User: How does this 92-residue minibinder sit on its target, a DUF4154 domain-containing protein from Phycisphaerales?

Target: MLNQPLRGQDQDQEKVNLIKIAYLVNFMRLTSWKDLSKDPKEPPFSLTVIGGQEMIQLLEHAFEDGKFNGRKVQINHLPVDALHDKTSSDKNLKILSNSHLIYMHNTGQDELQAFHREDIEMDYLLVGNMPEFAENGGMIGLQQQQSGISFTVNIKQIRKSSIHVSSKLLRLGVKVRTKNKS

Starting design: MSLSPEDRAEIERVAREVAEYLRRRLGEALRQLFKTPISPDVLRAIVKVARRADRRVSSALSELRRRFGEEGASYFLEELVEVLRERIRRGR

Expert: The structures and binding effects here all come from computation, and none is measured. The binder lays two helices across a largely helical site. From its first helix, Leu26, Ala29 and Leu33 meet target Leu18, Ile19 and Tyr23, while Arg25 pairs with target Glu14. From its second, Val42, Ala45, Ile46 and Val49 cover a nonpolar patch that includes target Ile21, Ala22, Val25 and Leu58. A loop joins these helices.

User: What does Phe34→Met do in that loop, where the phenylalanine has no steady target contact?

Expert: The mutant ranks about the same, so the starting design remains the running best. Met34 finds no lasting partner either, although binder Thr36 and Ser39 gain hydrogen bonds to target Asn26 and Arg29.

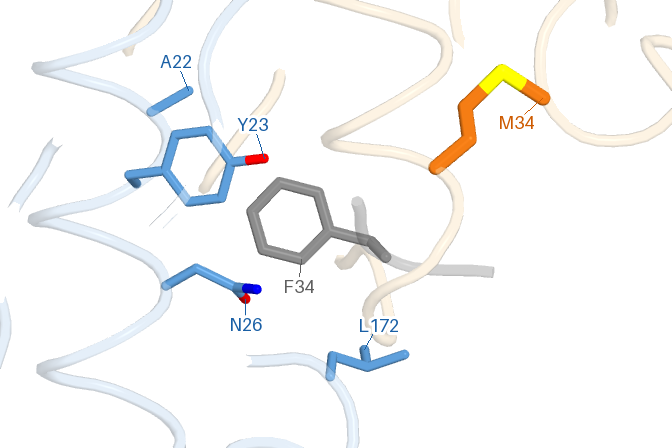
Phe34→Met near target Ala22, Tyr23, Asn26 and Leu172, with the old side chain gray, the new one orange and target residues blue. Here and below, any dashes link polar atoms that lie close in one sampled model; a bond that most other predictions lack is treated as absent in the text.

User: And Phe34→Val, replacing the same ring?

Expert: The predicted effect is negative. Val34 also has no steady partner, so contacts do not explain the drop. Branching next to the backbone may suit this loop poorly.

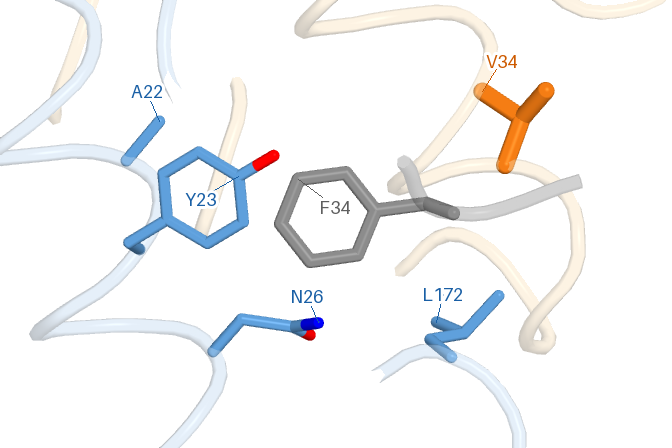
Phe34→Val near target Ala22, Tyr23, Asn26 and Leu172.

User: Loop residue Ser39 rests against target Arg29. How does Ser39→Glu fare?

Expert: It is level by the score and is not kept. Glu39 adds a salt bridge to that arginine, but such pairs at a surface often barely repay the cost of displacing water.

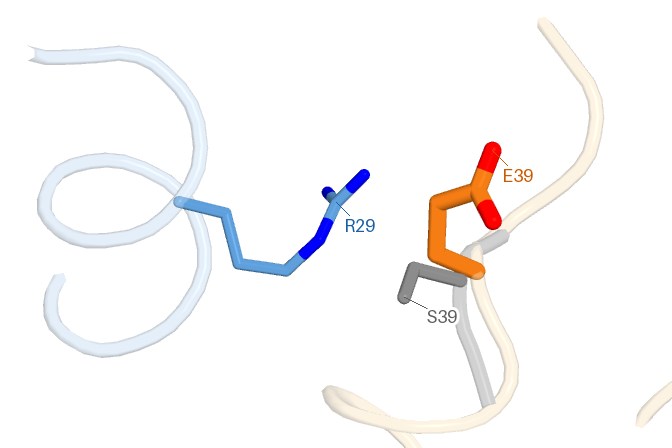
Ser39→Glu beside target Arg29.

User: In the second helix, Asp41 touches target Phe68 and Ala45 touches target Val25. What about Asp41→Glu with Ala45→Glu?

Expert: This mutant is expected to be a far weaker binder, and it cannot be placed reliably on the target. Glu45 would push a charge into a nonpolar patch, a plausible cause, though the pair alone cannot assign blame.

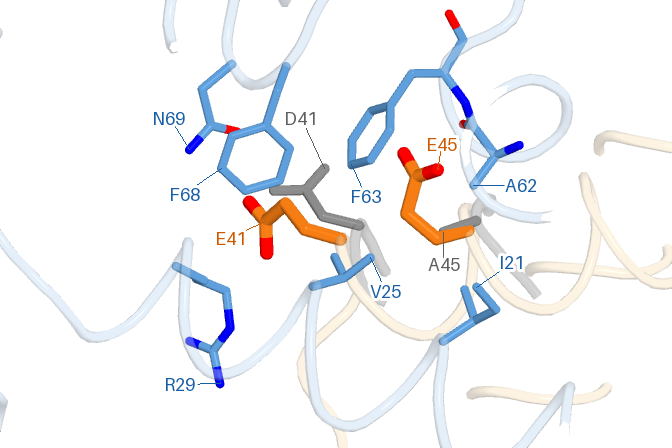
Asp41→Glu and Ala45→Glu, laid onto the earlier pose, near target Ile21, Val25, Arg29 and Phe68.

User: Lys48 forms a salt bridge with target Asp65, and Val49 nestles among target Leu18, Ile21, Leu58 and Ala62. What follows from Lys48→Glu with Val49→Leu?

Expert: It ranks far worse, leaving the binding position uncertain. Glu48 would face acidic target Glu64 and Asp65, while leucine may overfill the space valine occupies. Either or both could be responsible.

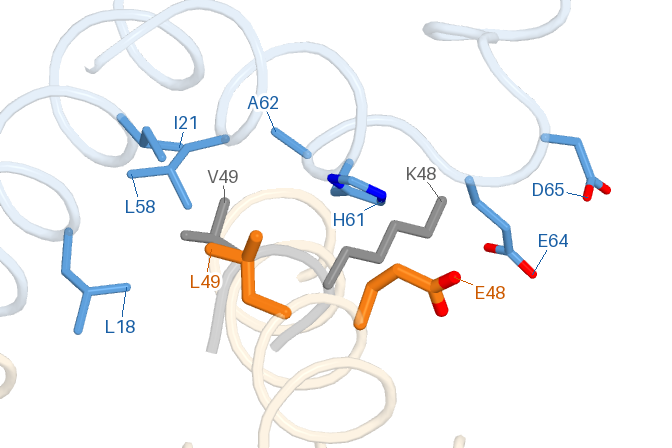
Lys48→Glu and Val49→Leu near target Leu18, Ile21, Leu58, Glu64 and Asp65.

User: Asp54, in the loop after the second helix, lies near the like charge of target Glu14. How about Asp54→His?

Expert: The mutant is inferior by the score. The binder shifts, and His54 only grazes target Glu64. Binder Arg25 loses its links to target Gln11 and Glu14, and binder Ala29 leaves target Ile19. Those losses probably outweigh any relief from repulsion and the new contacts at binder Gln32 and Thr36.

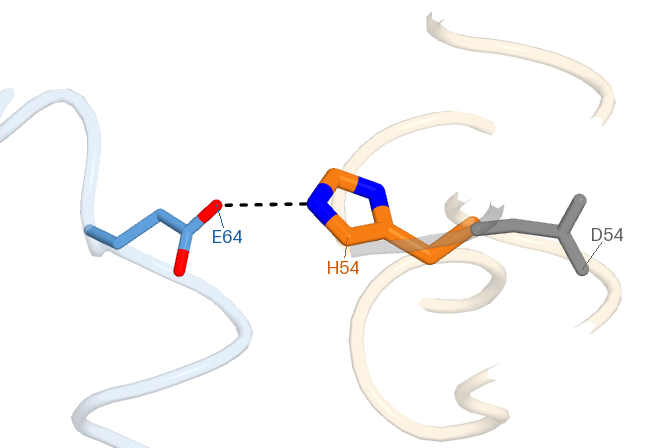
Asp54→His near target Glu64, with the old binder laid onto the new pose.

User: Leu33, in the first helix, leans on target Tyr23. What does Leu33→Val do?

Expert: It ranks better and becomes the running best. Val33 still meets the tyrosine, while binder Ala45 loosens from target Val25. The shorter nonpolar side chain may fit the ring more comfortably, but the contacts offer no clear explanation.

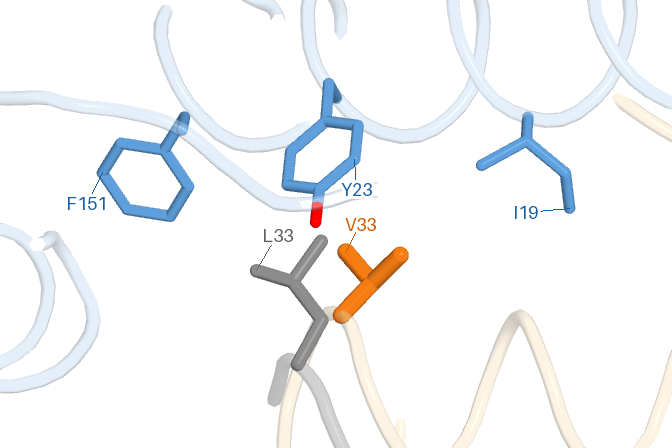
Leu33→Val near target Ile19, Tyr23 and Phe151.

User: With Val33 in place, Phe34 lies against target Ala22 and Asn26. What about Phe34→Gly?

Expert: The predicted effect is strongly negative. Gly34 holds no steady contact, and binder Leu26 and Leu30 come away from target Lys15 and Ile19. In this particular sequence, the ring may help seat the first helix.

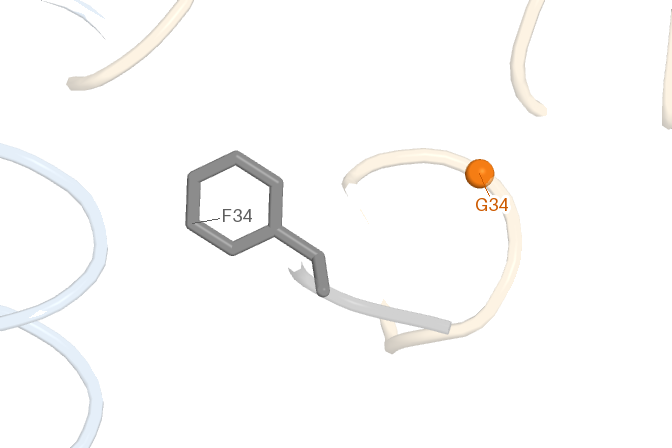
Phe34→Gly, with the old binder laid onto the new pose and no target residue close enough to draw.

User: Leu26 touches target Lys15 and Leu18, and Ser39 hydrogen-bonds to target Arg29. How does Leu26→Gly with Ser39→Glu come out?

Expert: A much weaker binder is expected, with no dependable placement. Since Ser39→Glu was neutral in the starting design, suspicion falls on Gly26, which removes nonpolar surface and tends to destabilize a helix. That change is not tested alone, however.

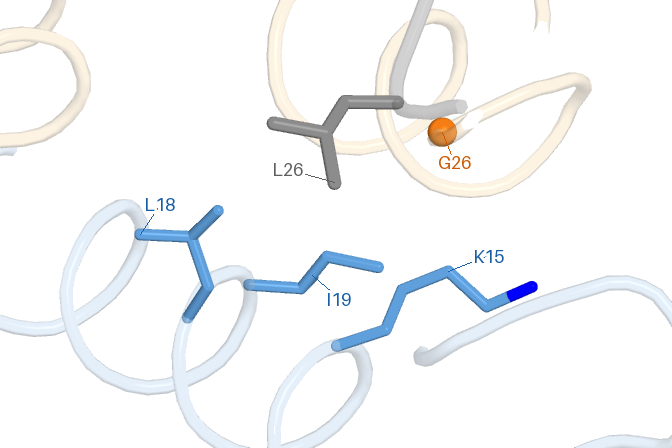
Leu26→Gly near target Lys15, Leu18 and Ile19.

User: Lys48 pairs with target Asp65, while Arg52 touches target His61 and pairs with Glu64. What about Lys48→Arg with Arg52→Glu?

Expert: It is far inferior by the score, and the model settles on no clear arrangement. Arg48 preserves the positive charge, whereas Glu52 would turn attraction to target Glu64 into repulsion. The reversal is the likelier culprit, though the two are not separated.

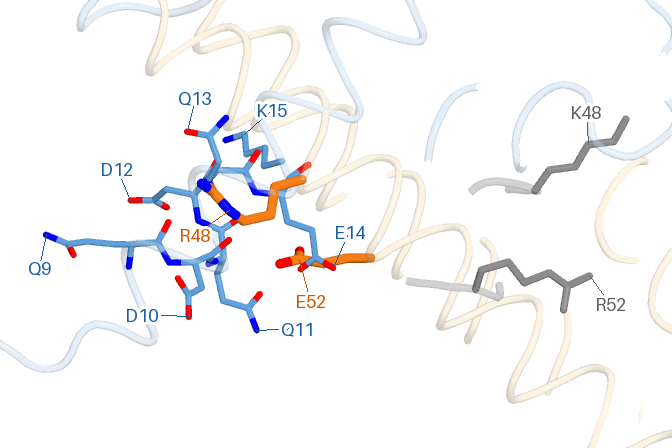
Lys48→Arg and Arg52→Glu, laid onto the earlier pose, with target residues Gln9 through Lys15.

User: Asp41 now only brushes target Val25, Arg29 and Asn69. What does Asp41→Glu do alone?

Expert: The predicted effect is negligible, and the running best stays. Glu41 skims the same residues plus target Phe68, and binder Ala45 regains target Val25. This peripheral position seems to have room for either acid.

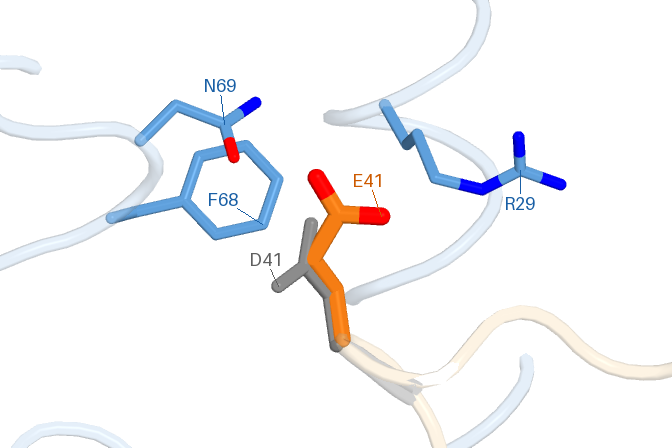
Asp41→Glu near target Arg29, Phe68 and Asn69.

User: Leu30, in the first helix, sits against target Ile19. And Leu30→Asp?

Expert: That mutant ranks worse. Asp30 still touches the isoleucine and adds hydrogen bonds to target Tyr23 and the backbone of target Ile149, while neighboring contacts rearrange. Those bonds probably fail to pay for burying a charge beside nonpolar side chains.

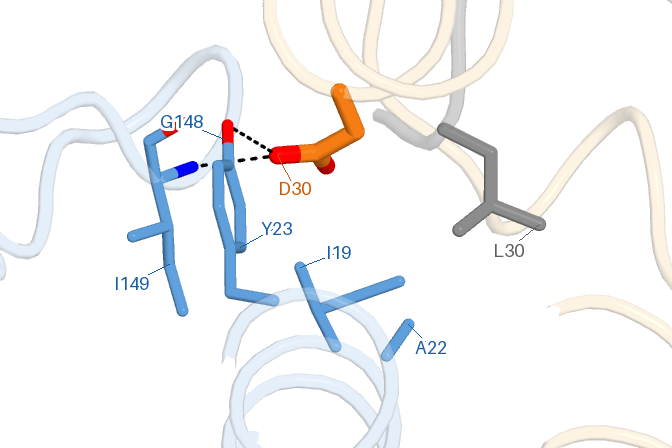
Leu30→Asp near target Ile19, Ala22, Tyr23, Gly148 and Ile149.

User: Ala45 makes light contact with target Val25 and Ala62. What about Ala45→Glu alone?

Expert: It is expected to be a far weaker binder, without a trustworthy position on the target. This change is therefore enough to cause a collapse like that of the earlier pair containing it. Alanine's contact is modest, but the space is probably too tight and nonpolar for glutamate.

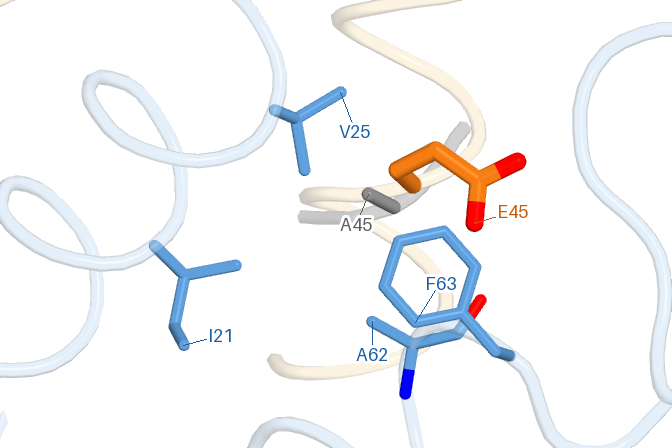
Ala45→Glu near target Ile21, Val25, Ala62 and Phe63.

User: Loop residue Lys35 touches target Leu172, and Ile46 in the second helix meets target Leu18 and Ala22. How does Lys35→Glu with Ile46→Val fare?

Expert: It is superior by the score, so both changes join Val33 in the running best. Each keeps its partners, and binder Ala45 settles against target Val25. Valine may let the helix sit closer, and glutamate may suit nearby target Arg29 and Lys168, but neither can be credited alone.

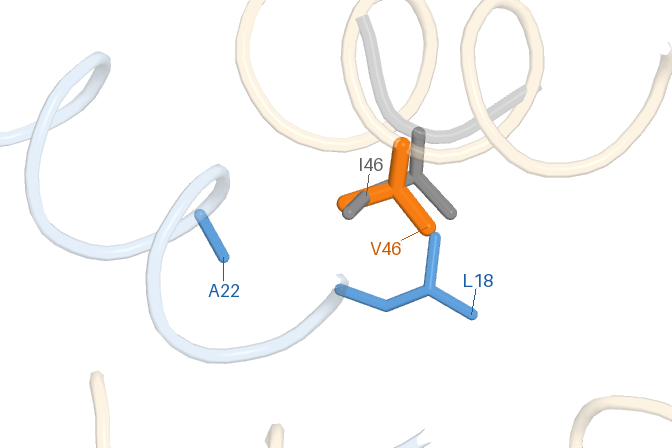
Ile46→Val beside target Leu18 and Ala22.

User: Phe34 still lies against target Ala22 and Asn26. What does Phe34→Gly do in this sequence?

Expert: Here the predicted effect is positive, and the mutant becomes the running best. Gly34 just brushes target Asn26 and Leu172, but binder Val33 now reaches target Ala22 and Asn26, and the backbone of binder Gln32 hydrogen-bonds to target Tyr23. Valine seems to take over the ring's role. The same change ranked far worse before Glu35 and Val46 arrived, so one or both may permit this rearrangement.

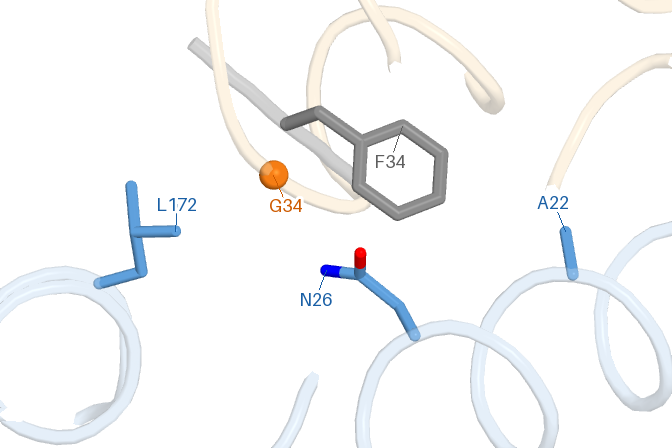
Phe34→Gly near target Ala22, Asn26 and Leu172.

User: Which design is best overall?

Expert: The one combining Leu33→Val, Phe34→Gly, Lys35→Glu and Ile46→Val. It ranks far better than the start, and its interface is predicted with confidence.

Final design: MSLSPEDRAEIERVAREVAEYLRRRLGEALRQVGETPISPDVLRAVVKVARRADRRVSSALSELRRRFGEEGASYFLEELVEVLRERIRRGR

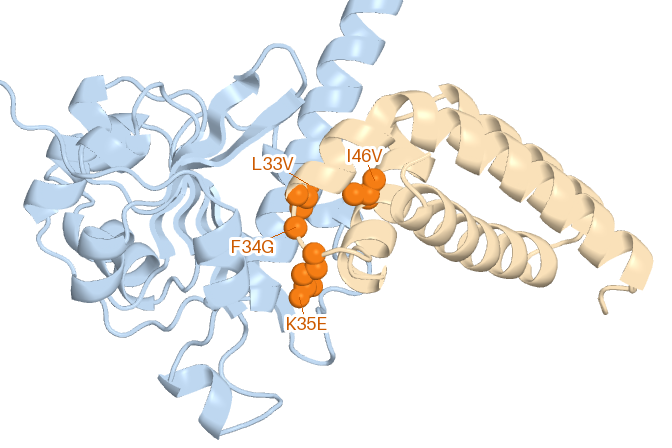
The final complex, with the target pale blue, the binder pale orange and side chains that differ from the start as orange spheres.

User: What does this target want from a binder?

Expert: The predictions favor a close-fitting nonpolar center. Binder Leu26, Ala29 and Leu30 cover target Ile19, and Val33 meets target Ala22, Tyr23 and Asn26. On the second helix, compact Val42, Ala45, Val46 and Val49 cover the patch formed by target Leu18, Ile21, Ala22, Val25 and Leu58.

Around that center, the favored design matches charges. Binder Arg25 pairs with target Glu14, Arg51 and Arg52 with target Glu64, and Glu35 with target Arg29 and Lys168. Binder positions 39 and 41 tolerate glutamate without a gain, and glycine at 34 is favored only alongside Glu35 and Val46.

The predictions argue against acids at binder positions 30 and 45, and against histidine at 54. With less certainty, because these changes came in pairs, they also discourage glycine at 26, leucine at 49, and acids at 48 or 52 facing the target's acidic edge.